Designing a nanobody against a Gemmataceae copper-binding protein

An exposed strand and loop pose a double chemical problem: polar backbone groups need partners once water is displaced, while greasy side chains need close-fitting cover. This site, on a copper-binding protein from Gemmataceae, mixes methionines and threonines with a proline, a tyrosine and an arginine. Nothing here is measured; all structures and effects on binding are model predictions.

Target: MPKWIRWNQQAQWPGTLALILLLTAGNGCSPSSAPTSAAKLYEFRGKVLDVSIEKRTATIQHEDIPGLMPAMTMTFQAGEAVDLEGFQVGDVVHGQLAVRGRDYVIVHLQRLDGDTRKP

Starting nanobody: QVQLVESGGGLVQAGGSLRLSCAASGRTSDDMDIGWFRQAPGKEREIVGAIMAPGGGEYYADSVRGRVTISRDYAQNTVYLQMNSLKPEDTAVYYCAAAEDIRFLRIGAPDVYAYWGQGTQVTVSS

Backbone model:
Amino acid sequence: MPKWIRWNQQAQWPGTLALILLLTAGNGCSPSSAPTSAAKLYEFRGKVLDVSIEKRTATIQHEDIPGLMPAMTMTFQAGEAVDLEGFQVGDVVHGQLAVRGRDYVIVHLQRLDGDTRKP
Amino acid sequence: QVQLVESGGGLVQAGGSLRLSCAASGRTSDDMDIGWFRQAPGKEREIVGAIMAPGGGEYYADSVRGRVTISRDYAQNTVYLQMNSLKPEDTAVYYCAAAEDIRFLRIGAPDVYAYWGQGTQVTVSS
């Protein structure tokens, strides 16, 4: 697999039904009170350079994301709640990345209306 | 192990263009992050830009943003650095470097790149 898509399959546990069974099979295992594997959310702003409905990806030329990555162009997987068909090349956007380990998924994407937002 | 060989350097007038090549051999570089660095006399080696493994991203230093483009030819196992609007300040030895799985905040750090070419001289005359 290419590095840019490694997050979509490796971070996700097999089927939710299997996770439920694993939780009950532990017979009172102490649950983690502080999920260290919880996704961290990062805000970003950028410009859409490409959208692939087939792959459910968006290529974003984004500004610096403090603590995560410098200003660069990245292709991210889009979560199911993101309506990729509502975006086109050239759109200036604000969004949120959910980051778990090495997994990067857009969980919110919003066109900046009015197109008057200048960096 | 991968071996990197830069080519395409030379003398060019200010305002001109030059395309550098970084040919990989020994193994494919398809899953590697490739950075272009330069070192002017008396200066430290600095990043020019990087192309991350397929779909991983493209990064350019501010000093060259808008004037350079990195591209990758997977069939020829080669990465290119296209430089336009060259300035005398771009005079340096240019190196390509490769690493596996660079953390994004470390893209510009030479010590995270495991493989280096021997460099190609670019001289920009006024």
């Amino acid at each position: 697999m290419p590095k840019w898509i490694r997050w979509n399959q490796q971070a996700q546990w097999p089927g939710t039904l299997a996770l439920i069974l694993l939780l009950t099979a532990g017979n009172g295992c102490s649950p983690s009170s502080a999920p260290t594997s919880a996704a961290k959310l990062y805000e970003f702003r950028g410009k859409v350079l490409d959208v692939s409905i087939e792959k459910r990806t968006a290529t974003i030329q984004h500004e610096d994301i403090p603590g995560l990555m410098p200003a660069m162009t990245m292709t991210f997987q889009a979560g199911e709640a993101v309506d990729l068909e509502g975006f086109q090349v050239g759109d200036v956007v604000h969004g949120q990345l959910a980051v778990r380990g090495r997994d990067y998924v857009i969980v919110h994407l919003q066109r900046l209306d009015g197109d008057t937002r200048k960096p | 192990q991968v071996q990197l060989v830069e080519s395409g350097g030379g003398l060019v007038q200010a305002g001109g263009s030059l395309r550098l090549s970084c040919a990989a051999s020994g193994r494919t570089s398809d899953d590697m992050d490739i950075g272009w660095f330069r070192q002017a006399p008396g200066k430290e080696r600095e990043i020019v830009g990087a192309i991350m493994a397929p779909g991983g991203g493209e990064y350019y230093a501010d000093s060259v943003r808008g004037r350079v483009t990195i591209s990758r030819d997977y069939a020829q196992n080669t990465v290119y650095l296209q430089m336009n609007s060259l300035k005398p300040e771009d005079t340096a030895v240019y190196y390509c470097a490769a690493a596996e799985d660079i953390r994004f905040l470390r893209i510009g750090a030479p010590d995270v790149y495991a493989y280096w070419g021997q460099g190609t001289q670019v001289t920009v005359s006024s």

Numbering runs sequentially along each chain, and residues belong to the binder unless marked as the target's. Each mutant is built on, and compared with, the best design so far.

1. The mutations are D to E at position 101, I to Q at 102 and F to S at 104, all in CDR3. D101 forms a salt bridge with target R102, I102 has no steady contact, and F104 packs against target M69, M72, M74 and Y104. All told, the mutant is predicted to bind far more weakly. No reliable pose emerges. Lost nonpolar cover may contribute, but the mutations cannot be separated.

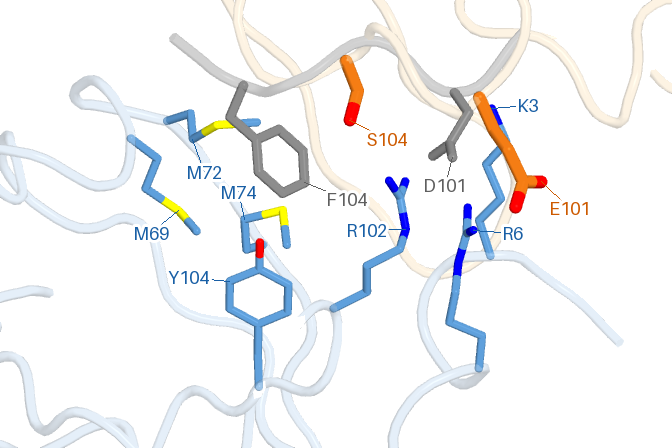
F to S at 104 and D to E at 101, overlaid on the earlier pose near target M69, M72, M74, R102 and Y104, with old side chains gray, new ones orange and target residues blue. Only one of the repeated predictions is pictured each time, with dashes for its possible hydrogen bonds; the text counts only contacts that most of the models share.

2. A to V at position 53 (CDR2) and I to L at 102 alter residues without steady target contacts. Once both are in the sequence, predicted affinity is far lower. The model cannot place the binder confidently, and the contacts offer no explanation.

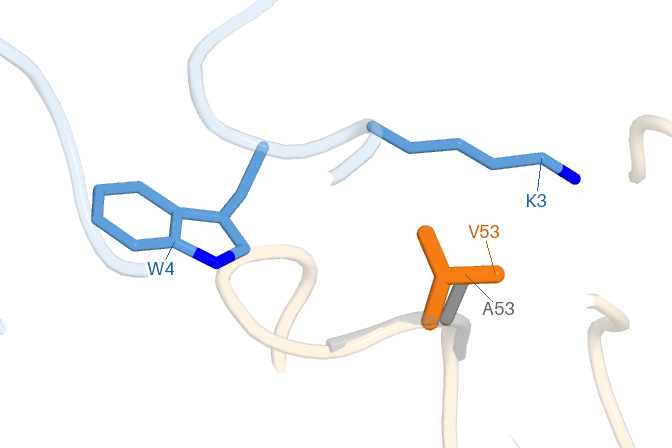
A to V at 53, overlaid on the earlier pose near target K3 and W4.

3. D to Y at position 33 (CDR1) and P to M at 54 (CDR2) also replace residues with no lasting hold on the target. The pair greatly weakens predicted binding. The pose becomes uncertain, perhaps because larger side chains disturb the loops.

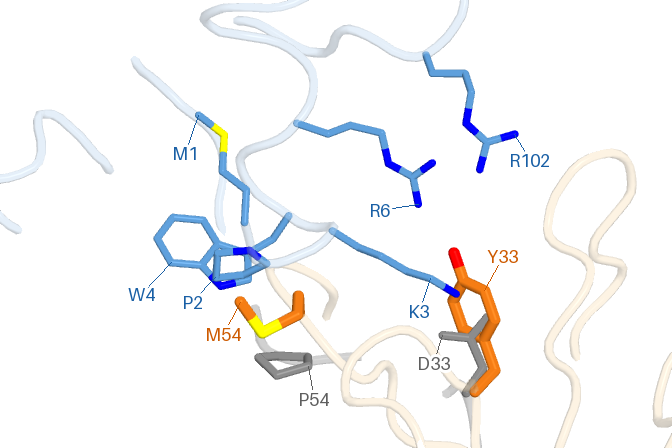
P to M at 54 and D to Y at 33, overlaid on the earlier pose near target K3, W4 and R102.

4. D to Q at position 101, I to P at 102 and I to T at 107 change the salt-bridging aspartate, its neighbour and an isoleucine resting on target M72. Overall, this mutant is expected to bind much more weakly. It has no dependable pose; charge, loop shape or packing could each be responsible.

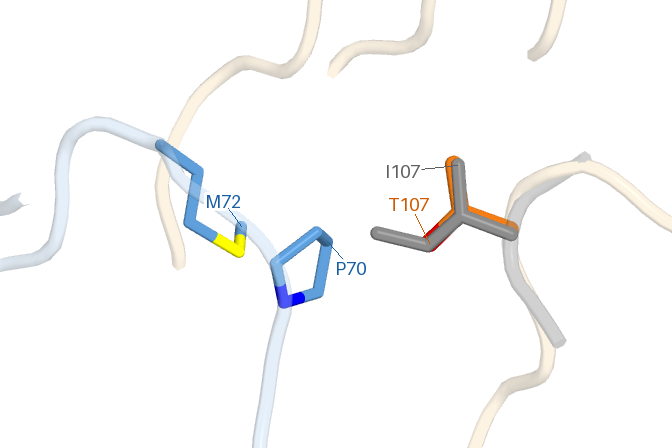
I to T at 107, overlaid on the earlier pose near target P70 and M72.

5. The mutations are D to P at position 31, G to A at 55 and L to I at 105. D31 has no steady contact, G55 grazes target T75, and L105 lies against target G67, L68 and M69. With these in place, predicted affinity is essentially unchanged. A55 still grazes T75 and I105 packs only on G67, suggesting some latitude at this loop.

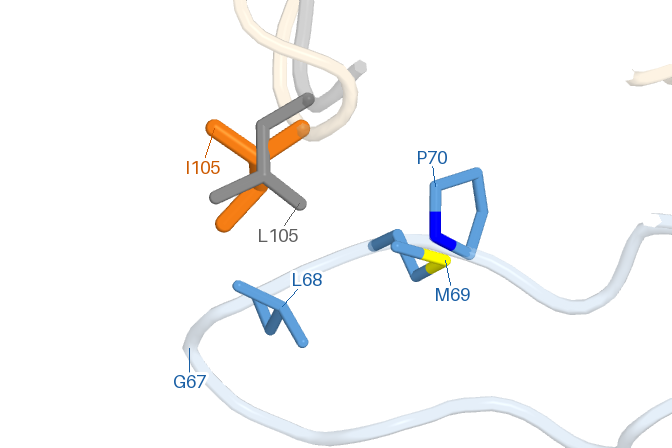
L to I at 105, beside target G67, L68, M69 and P70.

6. E to T at position 58 accompanies G to R at 108. E58 makes a backbone-to-backbone hydrogen bond with target T73; G108 has no steady partner. The pair strengthens predicted binding, and both mutations are carried forward. T58 keeps the bond, and R108 brushes target P70. Threonine's preference for extended backbone may help, though neither mutation is tested alone.

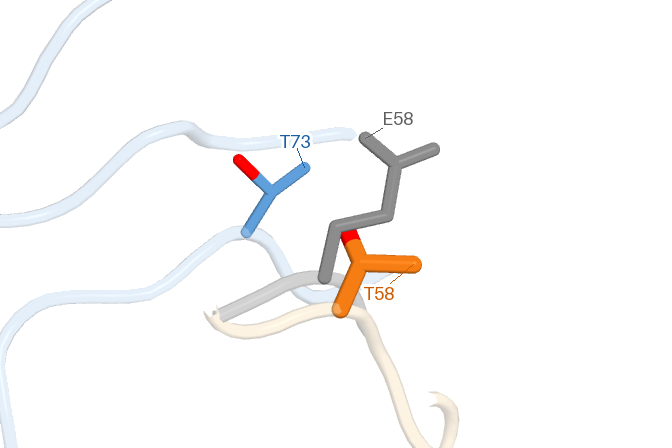
E to T at 58, beside target T73.

7. F to P at position 104 replaces a ring that now packs against target M69, M74 and Y104. On balance, the mutant is predicted to bind more strongly, and it becomes the best design so far. The pose shifts, P104 packs only on M69, and I107 loses its packing on target M72. Shrinking contacts do not explain the gain; proline may stiffen CDR3 in a useful shape.

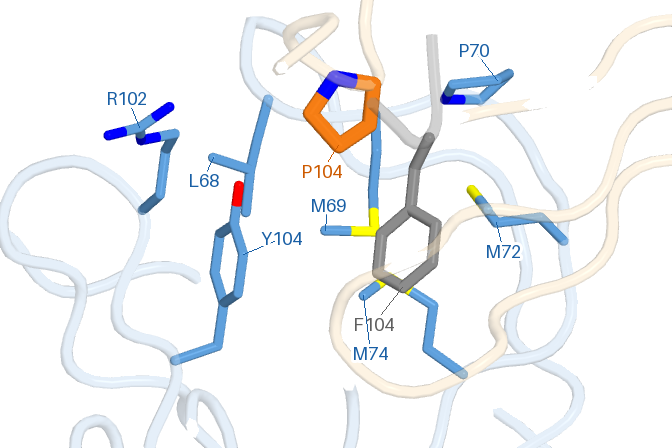
F to P at 104, near target M69, M72, M74 and Y104.

8. S to I at position 29 and P to I at 54, both without steady contacts, join D to G at 101, which removes the salt-bridging carboxylate. Once these are in, predicted affinity is higher, and all are kept. I54 packs against target R102 and Y104, G101 only skims R102, and I29 stays free. Hydrogen bonds appear between the backbones of G55 and target T75, and from the I102 backbone to target R102. Together these gains plausibly outweigh an exposed salt bridge.

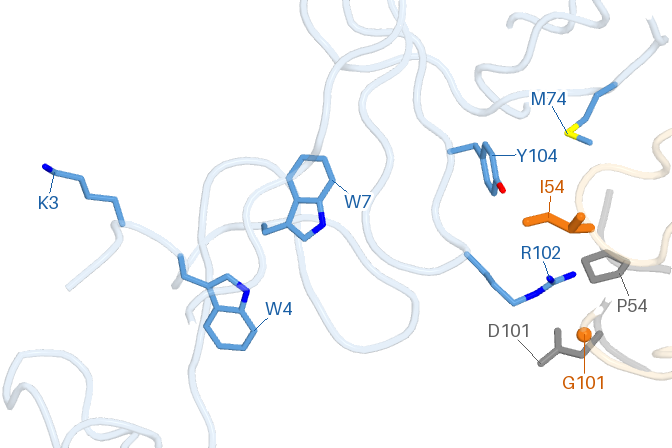
P to I at 54 and D to G at 101, near target M74, R102 and Y104.

9. The mutations are A to V at position 53, G to D at 56 and I to L at 107. A53 has no steady contact, while G56 grazes target T73 and I107 grazes target P70. The combination strengthens predicted binding and is carried forward. L107 packs on target P70 and M72, while M52 loosens from M72; V53 and D56 add no contacts. Leucine's different branching probably fits this nonpolar patch better. V53, also present in mutant 2, is evidently tolerable here.

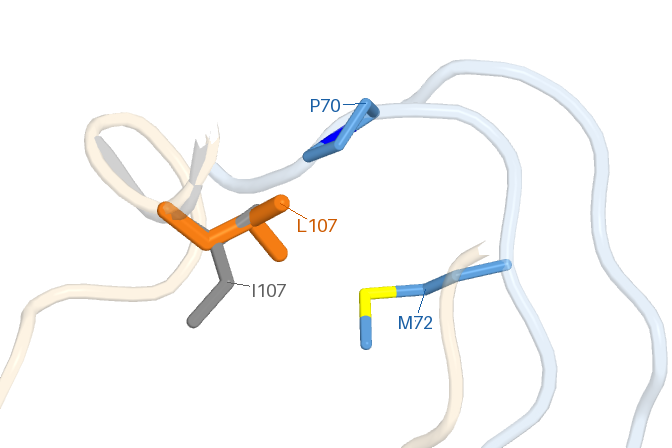
I to L at 107, beside target P70 and M72.

10. Y to G at position 59 removes a CDR2 ring lying against target P70 and M72. All told, the mutant is predicted to bind far more weakly. G59 barely reaches target A71 and M72, and L107 loses P70, although M52 regains M72. The ring probably both covers the patch and supports L107.

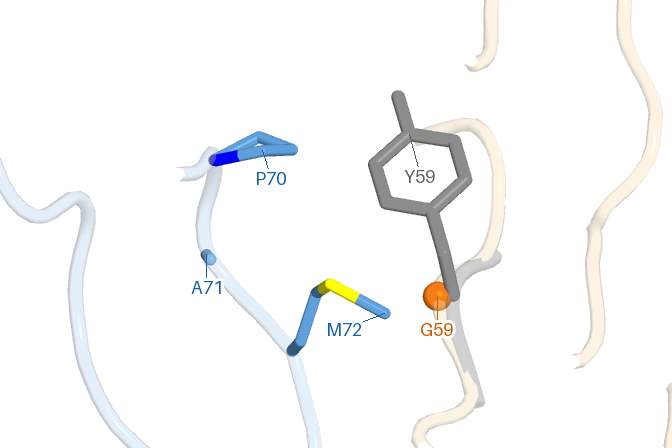
Y to G at 59, near target P70, A71 and M72.

11. L to S at position 107 puts a small polar residue where leucine covers target P70 and M72. With serine in the sequence, predicted affinity is lower. S107 merely brushes P70, so the likely cost is lost hydrophobic burial.

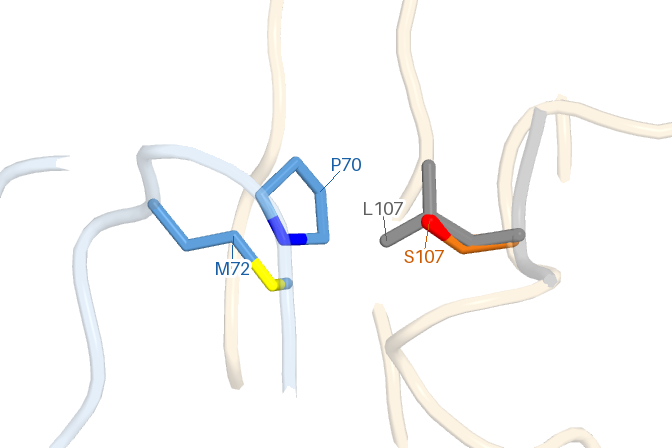
L to S at 107, near target P70 and M72.

12. Y to S at position 59 keeps a hydroxyl but removes the ring from target P70 and M72. This mutation sharply weakens predicted binding. S59 hydrogen-bonds to the target A71 backbone and packs on M72, while M52 gains M72 and L105 gains target M69. However, L107 loses its packing, and L105 its backbone bond to target L68. The new contacts apparently cannot replace the ring's support.

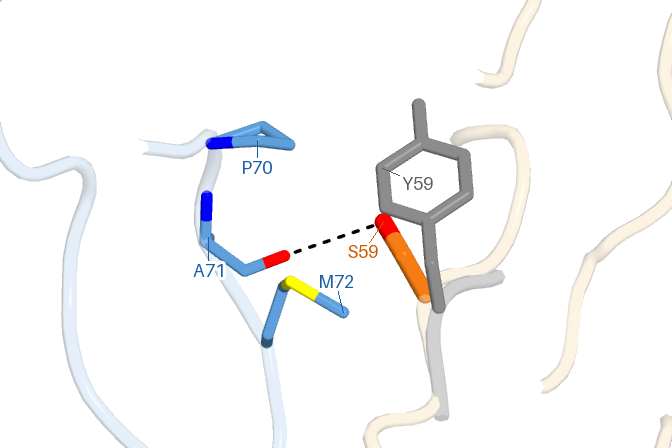
Y to S at 59, near target P70, A71 and M72.

13. The mutations are M to L at position 52, T to I at 58 and A to D at 114. M52 skims target M72, T58 pairs with the target T73 backbone, and A114 has no steady contact. Taken together, the mutant is expected to bind no differently. L52 packs on M72, D114 remains free, and I58 preserves the backbone bond, suggesting that threonine's hydroxyl is dispensable.

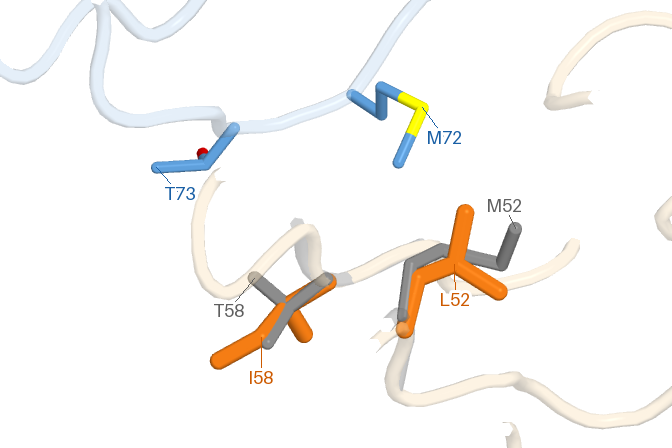
T to I at 58 and M to L at 52, beside target M72 and T73.

14. D to E at position 56 lengthens an acidic residue that grazes target T73. Once glutamate is in, predicted affinity is about the same. The contact stays marginal, so the extra methylene probably faces solvent.

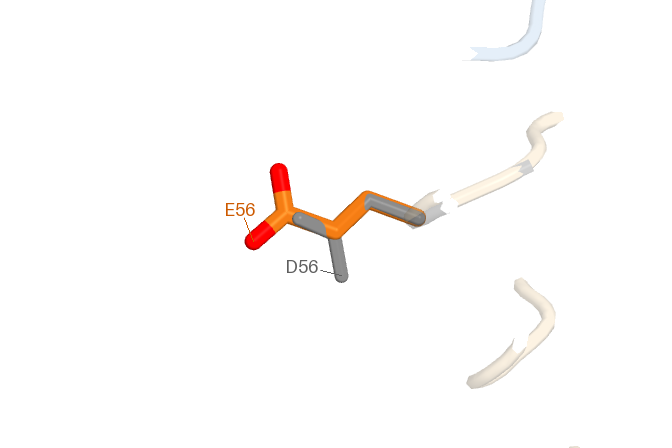
D to E at 56, with no target residue close enough to draw.

15. G to D at position 55, L to P at 107 and R to G at 108 come together. G55 bonds to the target T75 backbone, L107 covers target P70 and M72, and R108 now packs on P70. The set greatly weakens predicted binding. No trustworthy pose remains; uncovering P70 is one possible cause among several.

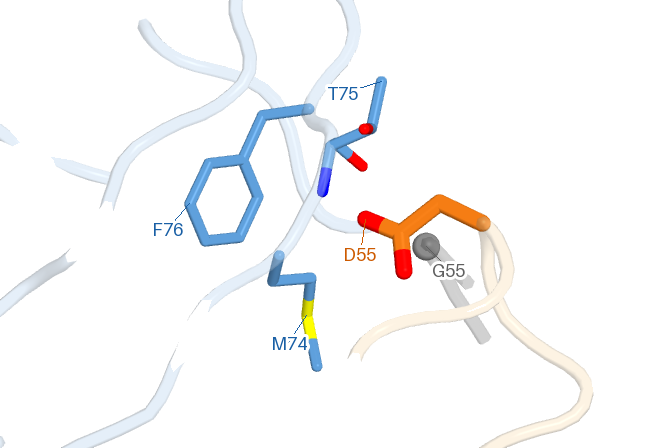
G to D at 55, overlaid on the earlier pose near target M74, T75 and F76.

16. G to S at position 55 adds a small side chain at the backbone bond to target T75. Overall, the mutant is predicted to bind much as before. The bond persists, and S55 and P104 both pack on target M74. A small residue seems to fit, though the added packing brings no evident benefit.

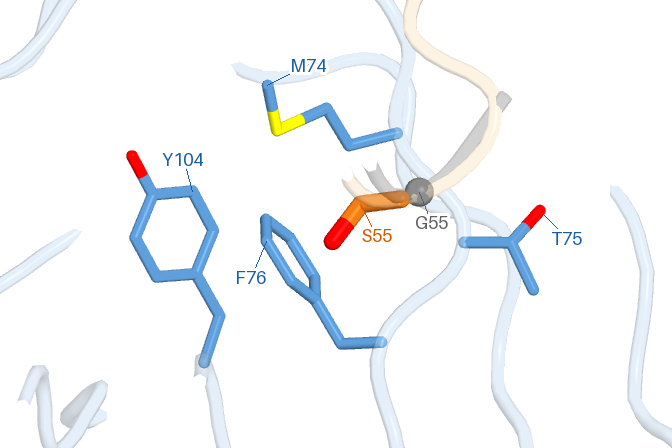
G to S at 55, near target M74, T75, F76 and Y104.

17. T to E at position 58, the partner of the target T73 backbone, accompanies L to W at 107, over target P70 and M72. With both in the sequence, predicted affinity is far lower. E58 retains the bond, but W107 packs only on M72. The indole may be too bulky, and restoring glutamate may undo part of mutant 6's gain.

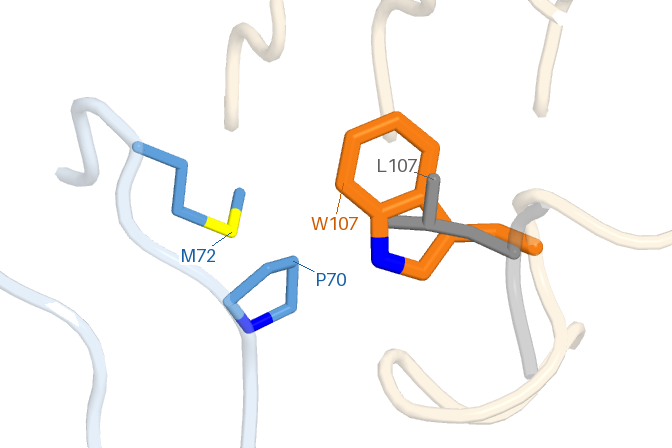
L to W at 107, near target P70 and M72.

18. L to E at position 107 brings a charge to where leucine meets target P70 and M72. This mutation severely weakens predicted binding. E107 makes no steady contact, and L105 loses its backbone bond to target L68. A carboxylate is costly to bury, which may explain why it fares worse than serine.

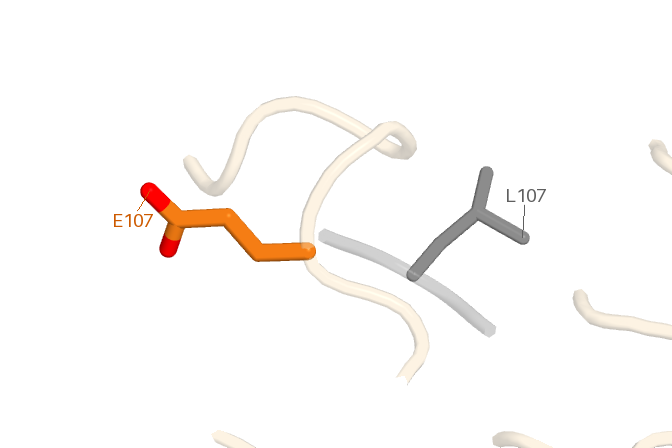
L to E at 107, with the old binder laid onto the new pose and no target residue close enough to draw.

The best design overall is mutant 9, which retains the mutations of mutants 6, 7 and 8. It has a confidently modelled interface and is predicted to bind far more strongly than the starting nanobody.

Final design: QVQLVESGGGLVQAGGSLRLSCAASGRTIDDMDIGWFRQAPGKEREIVGAIMVIGDGTYYADSVRGRVTISRDYAQNTVYLQMNSLKPEDTAVYYCAAAEGIRPLRLRAPDVYAYWGQGTQVTVSS

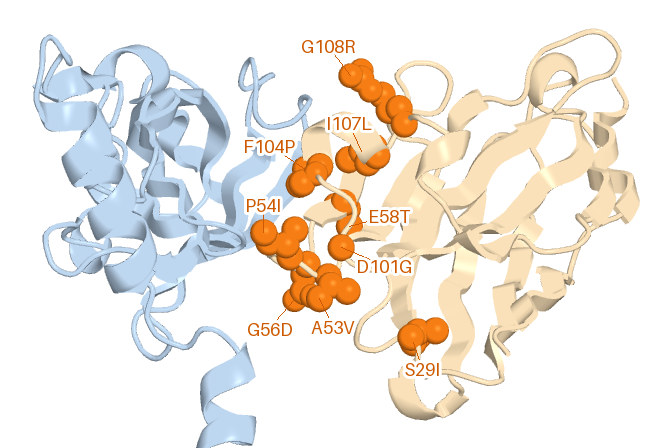
The final complex, with the target pale blue, the binder pale orange and side chains that differ from the start as orange spheres.

The predictions favor backbone pairing combined with fitted nonpolar cover. Binder positions 55, 58 and 105 hydrogen-bond to the backbone of target T75, T73 and L68. Position 55 accepts small residues, and 58 accepts threonine or isoleucine. Target P70 and M72 are best served by the ring of Y59 and a medium aliphatic side chain, L107, with R108 alongside P70. Proline is preferred to phenylalanine at 104, beside target M69, and I54 covers target R102 and Y104 in a design that needs no salt bridge there. The predictions argue against small residues at 59 and polar or acidic ones at 107 and, less certainly, against tryptophan or proline at 107.